The target is DNA gyrase subunit A from Kineosporia.

Target sequence: MNETDIAEARQRLHILRGFEVAMSRRDEVFETVEAAADADEARTKLSERFDLSEHQAQAVLSLQISQWSTGMREWRTAEIARCEELLKGADPA

Starting nanobody, numbered sequentially rather than by an antibody scheme: QVQLVESGGGLVQAGGSLRLSCAASGSISSFDVMGWYRQAPGKQRDFLAVIFDDGSAYYADSVKGRFTISRDNAKNTAYLQMNSLKVEDTAVYYCAATSYEDGNIIYWGQGTQVTVSS

The two are predicted to dock like this:
Amino acid sequence: MNETDIAEARQRLHILRGFEVAMSRRDEVFETVEAAADADEARTKLSERFDLSEHQAQAVLSLQISQWSTGMREWRTAEIARCEELLKGADPA
Amino acid sequence: QVQLVESGGGLVQAGGSLRLSCAASGSISSFDVMGWYRQAPGKQRDFLAVIFDDGSAYYADSVKGRFTISRDNAKNTAYLQMNSLKVEDTAVYYCAATSYEDGNIIYWGQGTQVTVSS
Repeated sequence: MNETDIAEARQRLHILRGFEVAMSRRDEVFETVEAAADADEARTKLSERFDLSEHQAQAVLSLQISQWSTGMREWRTAEIARCEELLKGADPA
Repeated sequence: QVQLVESGGGLVQAGGSLRLSCAASGSISSFDVMGWYRQAPGKQRDFLAVIFDDGSAYYADSVKGRFTISRDNAKNTAYLQMNSLKVEDTAVYYCAATSYEDGNIIYWGQGTQVTVSS
């Protein structure tokens, strides 16, 4: 496993953790976005309210609405498991 | 511009096997994740399996041991081998795929019918 694969897995896991935070508080996420004047304001409010990085907040805003369905949780769980497995082969920084 | 097309569905007797294929075409040259769902009439669409571009595969508990997902990256195609089919496996089977470079969009196929008769 090379450094590029490890960096990509860390990046993806970071994004997926943001999705899990947002999905656990979905009503609040939609309330926050509805109250924002535009996409930039929505991203900032999401980042502040949910303690998300700017990358995570942007990713949440970019989700297809269908991906909020409960059936997509298993897809995300598999992605998280795969990222965690890849990172087990890496030395701690 | 991305199209997923499922094939290989049909009528099979209980205890039998089928192999489904999902061929991807269009503007995306590779997918990070490809997977299968199914939906029986009047029920929610159920997760079955996903496979990553390195061949790592993850399964719903309900199909472990009977279903095997695989992929051919050169053909941009995923497969679902279904063995020991039961009447309860009767459903429309949907392929799905995502590329991390495309903003996490999930692309869906139109579905292929699998009917398991007793």

Every structure and binding outcome here comes from a prediction, not a measurement.

## Trial 1

Problem: The starting nanobody, the first parent sequence, receives G35->I in CDR1, D54->E in CDR2 and N104->Y in CDR3. How does predicted binding respond?

Solution: It is far weaker, and the variant cannot be placed reliably on the target. In the parent sequence, G35 grazes target W75, D54 forms a salt bridge with target R82, and N104 contacts target R12, F19 and Q67. Any of the substitutions could be responsible.

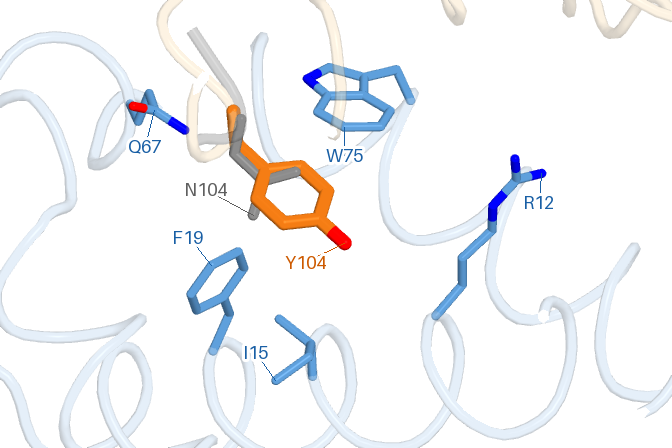
N104->Y is shown near target R12, F19 and Q67, with the old side chain gray, the new one orange and target residues blue. Only one of the repeated predictions is pictured each time, with dashes for its possible hydrogen bonds; the text goes by what most predictions agree on, which may be fewer bonds.

## Trial 2

Problem: What follows from D54->N in CDR2 with A97->S and Y100->R in CDR3?

Solution: The variant is a poorer predicted binder. Binder Y100 lies against target R12 and E79, hydrogen bonding to the latter. Arginine instead pairs with target E8 and brings positive charge near target R82, which may repel it. Binder N54 loses the salt bridge to R82, while position 97 still only brushes target W75. The individual effects are not separated.

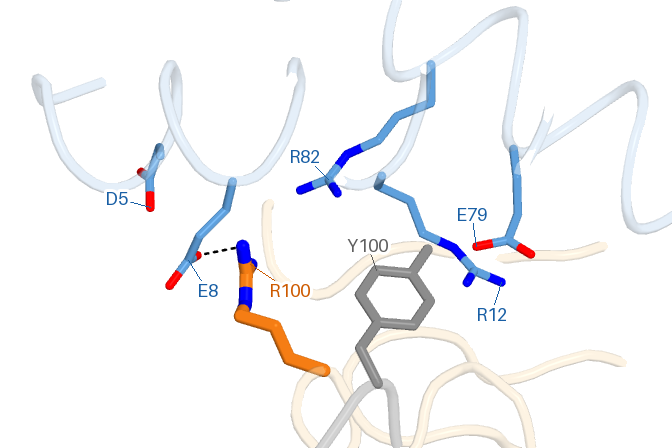
Y100->R is shown with target E8, R12, E79 and R82.

## Trial 3

Problem: How does the nanobody fare with G35->L alone in CDR1?

Solution: It is strongly disfavored by the calculation, with no dependable bound arrangement. Glycine has no side chain and only just reaches target W75. It probably leaves room for that large ring, or for the binder residues around it, and leucine would fill the space.

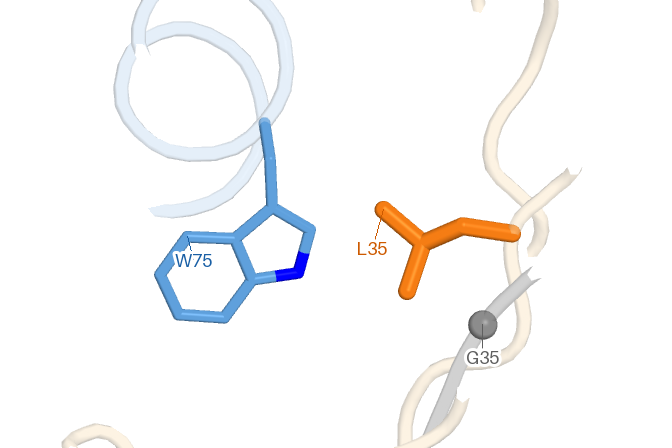
G35->L is shown beside target W75.

## Trial 4

Problem: Two CDR3 neighbors change, A97->P and T98->D. What does the calculation make of them?

Solution: Predicted binding is much weaker. No trustworthy complex emerges, whereas in the parent sequence T98 rests against target W75 and A97 skims it. Proline may distort the base of the loop, or aspartate may put charge against a largely nonpolar ring.

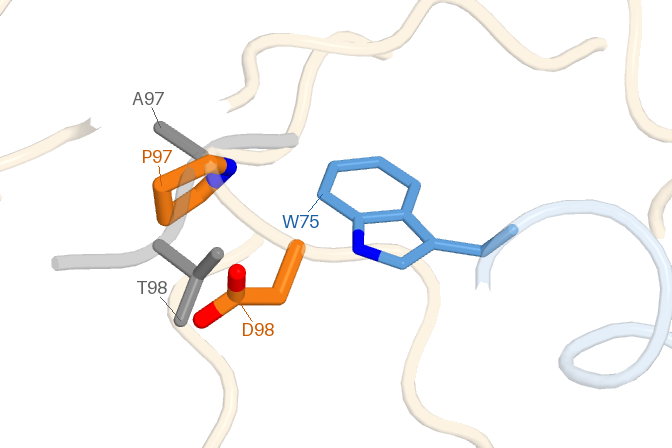
A97->P and T98->D are overlaid on the earlier design's pose near target W75.

## Trial 5

Problem: What is the effect of one substitution in each CDR, V33->L, Y58->F and A96->G?

Solution: The result is a far poorer predicted binder. Binder Y58 lies along target A78, A81 and R82 and hydrogen bonds to the R82 backbone; phenylalanine, lacking the hydroxyl, keeps only A78. Binder G96 nearly loses touch with target W75, and binder D53 loses its salt bridge to R82. New contacts, binder L33 with target E79 and binder Y37 with target M72, apparently fail to compensate.

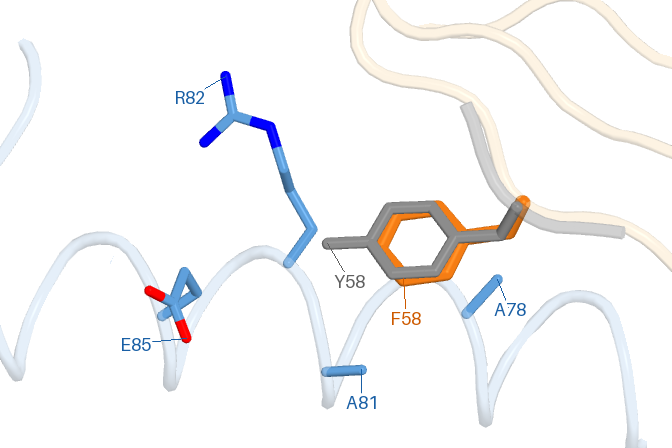
Y58->F is shown with target A78, A81, R82 and E85.

## Trial 6

Problem: Does a polar residue in CDR1, G35->N, change predicted binding?

Solution: Yes, it becomes much weaker, and the binding orientation is unresolved. Polar asparagine and nonpolar leucine each fail alone, which suggests that this spot beside target W75 depends on glycine's small size or backbone freedom.

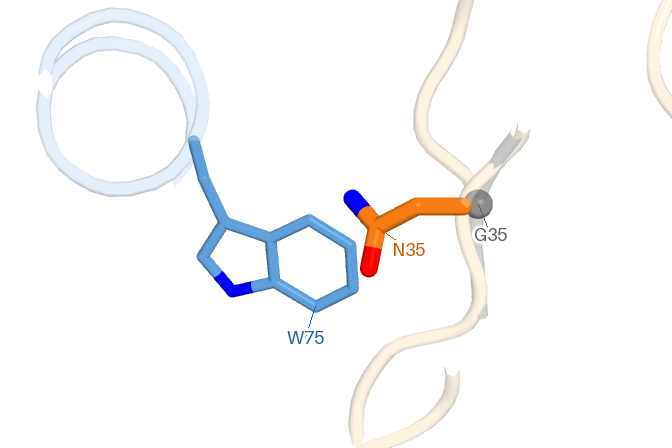
G35->N is overlaid on the earlier design's pose beside target W75.

## Trial 7

Problem: G35->W in CDR1 joins A97->V and I105->Y in CDR3. How do these larger side chains fare?

Solution: The calculation heavily disfavors them and finds no convincing complex. In the parent sequence, G35 and A97 lightly touch target W75, and I105 leans on target Q64. Crowding at position 35 would fit the earlier results, though the other substitutions may contribute.

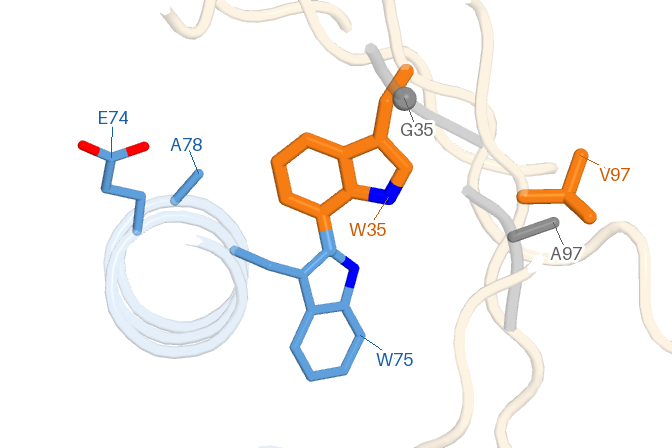
G35->W and A97->V are shown with target E74, W75 and A78.

## Trial 8

Problem: What happens when G35->L is paired with Y58->S in CDR2?

Solution: Predicted binding is far weaker, with no reliable placement. Serine removes the ring that lies along target A78, A81 and R82, but G35->L is very damaging alone, so the cost of Y58->S is unknown.

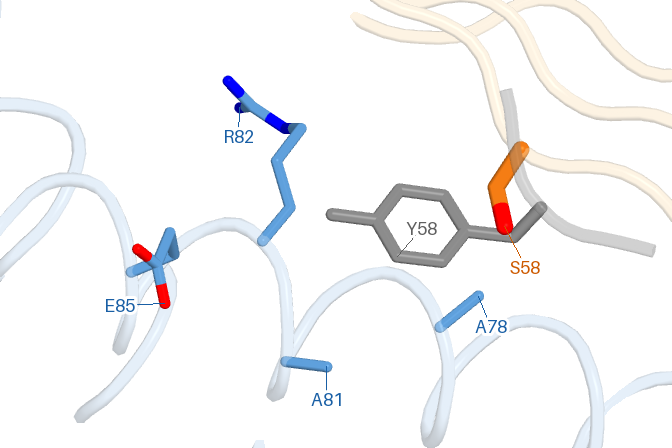
Y58->S is shown with target A78, A81, R82 and E85.

## Trial 9

Problem: CDR3 takes T98->S and N104->E. How does this compare with the parent sequence?

Solution: It is a better predicted binder, and both substitutions are carried forward. At binder position 104, a hydrogen bond to target R12 becomes a salt bridge. The longer side chain adds packing with target S62 and L63, while the contact with target F19 and the backbone hydrogen bond to target Q67 persist. Binder S98 largely withdraws from target W75. Glutamate looks well matched to its site, but neither substitution is tested alone.

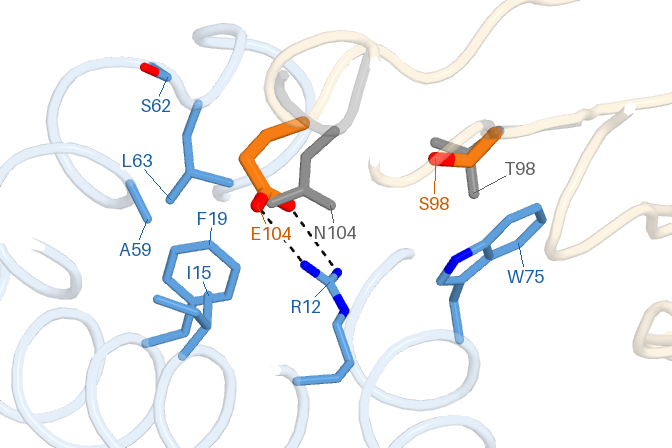
N104->E and T98->S are shown with target R12, F19, S62, L63 and W75.

## Trial 10

Problem: What do S56->Y in CDR2 and I105->S in CDR3 do to the new parent sequence?

Solution: Predicted binding is about the same, and neither is kept. Binder Y56 gains packing against target R82 and E85, but binder Y58 loses its packing and hydrogen bond with R82, and binder S105 only skims target Q64 and Q67. Gains and losses may cancel.

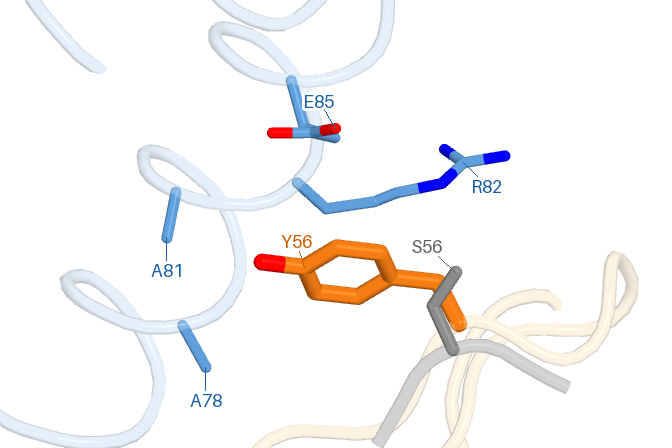
S56->Y is shown with target A78, A81, R82 and E85.

## Trial 11

Problem: In CDR3, E104->N restores the original residue alongside I105->L. What is the outcome?

Solution: The calculation has no clear preference, so the parent sequence stands. Binder N104 returns to a hydrogen bond with target R12 and gives up packing with target F19, S62 and L63. Leucine meets target Q64 as isoleucine does. The contacts do not explain the tie, which cautions against crediting E104 alone for trial 9.

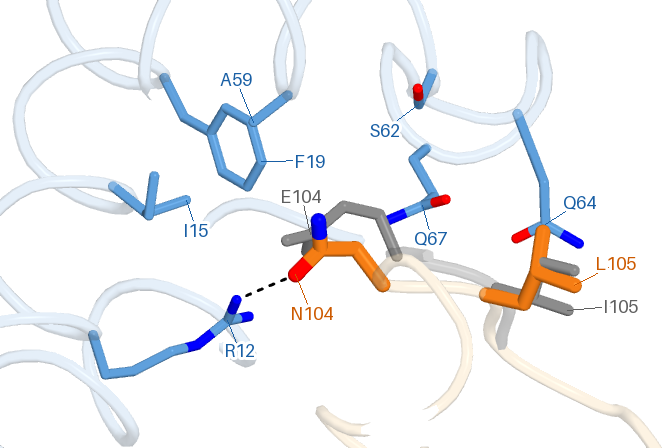
E104->N and I105->L are shown with target R12, F19, S62, Q64 and Q67.

## Trial 12

Problem: How does the calculation treat V33->L, D53->S and I106->M, spread across the three CDRs?

Solution: It strongly disfavors them. Binder S53 loses the salt bridge to target R82, and binder M106 loses target Q67 while keeping Q64, M72 and W75. Binder F52, Y58 and Y100 also lose interactions with target A78, R82 and E79, respectively. Although binder L33 adds target E79 and binder F47 adds W75, the interface seems to loosen broadly.

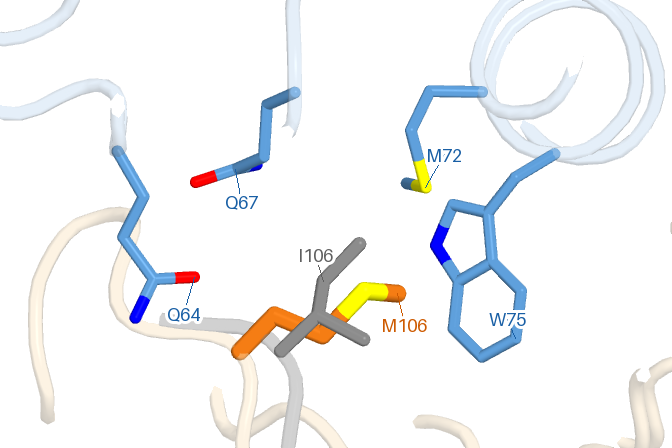
I106->M is shown with target Q64, Q67, M72 and W75.

## Trial 13

Problem: F52->Q exchanges an aromatic ring in CDR2 for an amide. What results?

Solution: A much poorer predicted binder results, with no well-defined complex. Binder F52 sits against target A78, E79 and R82. Even charged residues have nonpolar stems, and a flat ring probably covers these better than flexible glutamine can.

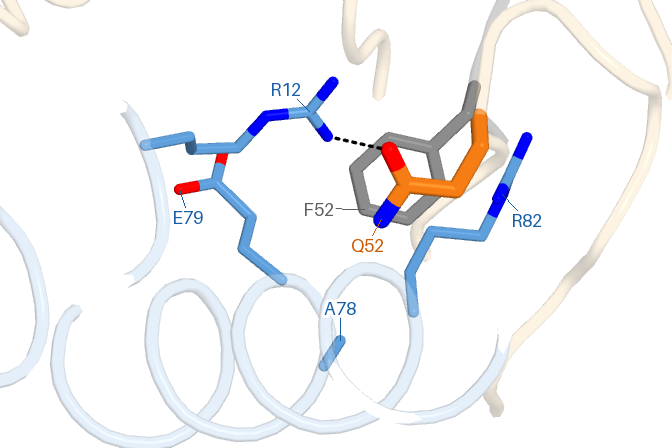
F52->Q is shown with target R12, A78, E79 and R82.

## Trial 14

Problem: D54->R reverses a charge in CDR2. What happens to predicted binding?

Solution: It is stronger, and R54 enters the parent sequence. This binder position trades its salt bridge with target R82 for one with target D5, and binder Y58 gains a hydrogen bond to target E85. Because binder D53 already pairs with R82, a second acid may be worth less than a new link to the target's N-terminal helix.

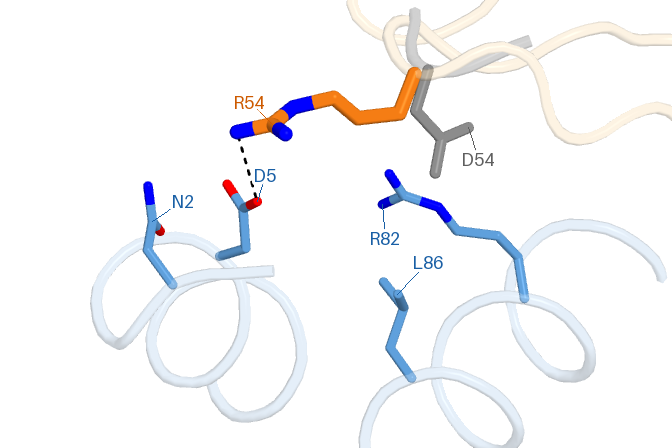
D54->R is shown with target N2, D5, R82 and L86.

## Trial 15

Problem: What is the combined effect of S99->A, E101->R and I105->D in CDR3?

Solution: The set is favored by the calculation, and all three are retained. Binder I105 by now only grazes target Q64 and Q67, whereas aspartate settles against Q64. Binder E104 gains packing with target A59, although binder Y58 loses its bond to target E85. Positions 99 and 101 make no lasting target contact before or after, so the contacts explain little; loop shape may play a part.

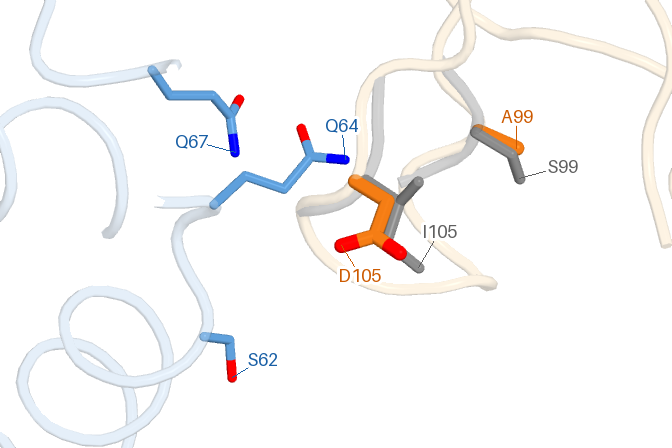
I105->D and S99->A are shown with target S62, Q64 and Q67.

## Trial 16

Problem: How does the updated parent sequence respond to E104->Y alone in CDR3?

Solution: Its predicted binding is far weaker. Tyrosine lies against target R12, I15, F19 and A59 and keeps the backbone hydrogen bond to target Q67, but the salt bridge to R12 and the packing with target S62 disappear. Glutamate and asparagine both bond to R12, so the missing polar interaction, or the ring's bulk, is a likely cause.

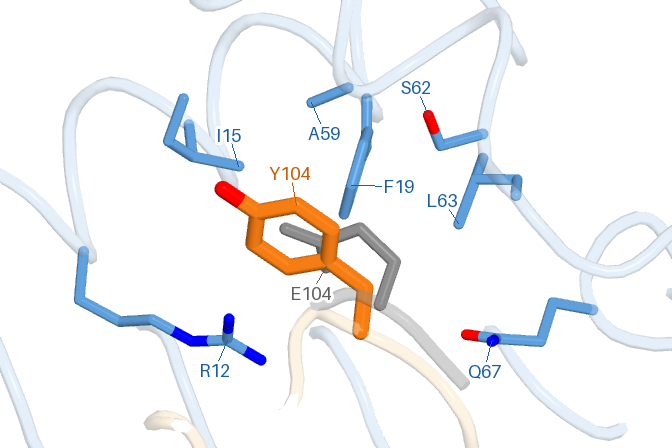
E104->Y is shown with target R12, I15, F19, A59, S62 and Q67.

## Trial 17

Problem: Adjacent CDR2 residues change through D53->G and R54->Y. What is predicted?

Solution: The variant is a far poorer predicted binder and cannot be positioned with confidence. The substitutions remove the charges that pair binder D53 with target R82 and binder R54 with target D5. Losing these links plausibly frees the loop, and glycine may add flexibility.

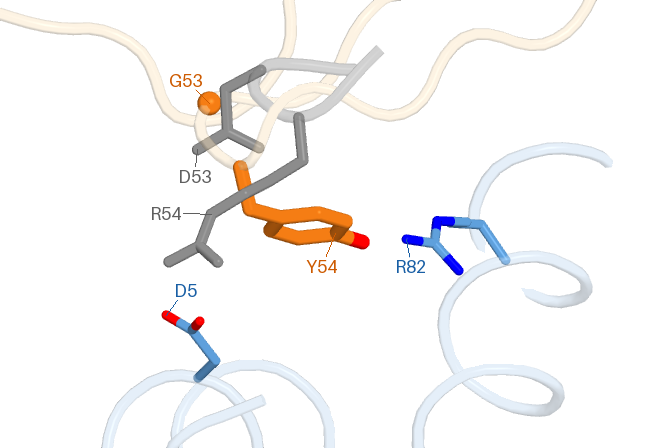
D53->G and R54->Y are shown with target D5 and R82.

## Trial 18

Problem: F52->M swaps one hydrophobic CDR2 side chain for another. How does it fare?

Solution: It is sharply disfavored by the calculation, leaving no credible bound structure. Like glutamine, methionine fails to replace the ring against target A78, E79 and R82. Hydrophobicity alone therefore seems insufficient, and aromatic shape probably matters.

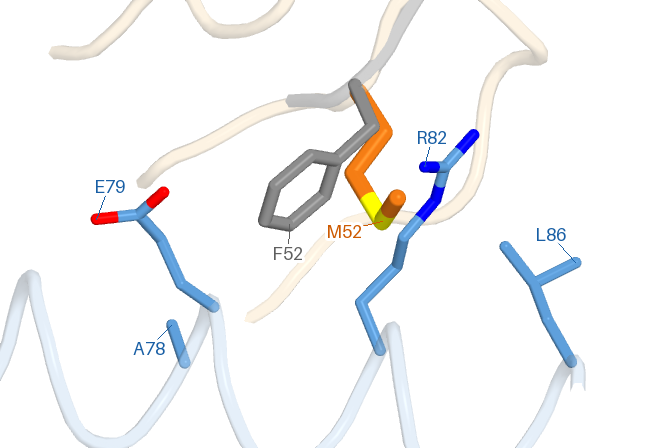
F52->M is overlaid on the earlier design's pose near target A78, E79 and R82.

## What the predictions favor

The best design carries D54->R, T98->S, S99->A, E101->R, N104->E and I105->D. It is a far better predicted binder than the start, and its interface is modelled with confidence.

Final sequence: QVQLVESGGGLVQAGGSLRLSCAASGSISSFDVMGWYRQAPGKQRDFLAVIFDRGSAYYADSVKGRFTISRDNAKNTAYLQMNSLKVEDTAVYYCAASAYRDGEDIYWGQGTQVTVSS

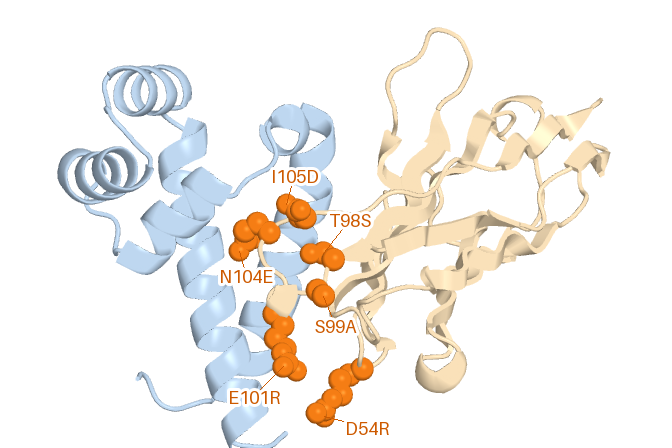
The final complex shows the target in pale blue and the binder in pale orange, with side chains that differ from the start as orange spheres.

The predictions favor a largely nonpolar cradle for target W75, built from binder V33, A96 and I106 with framework residues Y37, F47 and V50. Glycine is preferred at binder position 35, probably to leave room. Along the target helix from A78 to R82, they favor aromatic binder residues F52, Y58 and Y100, with both tyrosines supplying hydrogen bonds, though only F52 is tested alone.

Around this core, the preferred binder matches the target's charges: D53 faces target R82, R54 faces target D5, and E104 faces target R12, where asparagine also appears acceptable. The backbones of binder residues 104 and 106 hydrogen bond to target Q67 and Q64, while position 105 accepts varied side chains.

The calculations argue against enlarging binder G35, replacing the ring at 52 with a flexible chain, putting tyrosine at 104, or removing the charges at 53 and 54 together.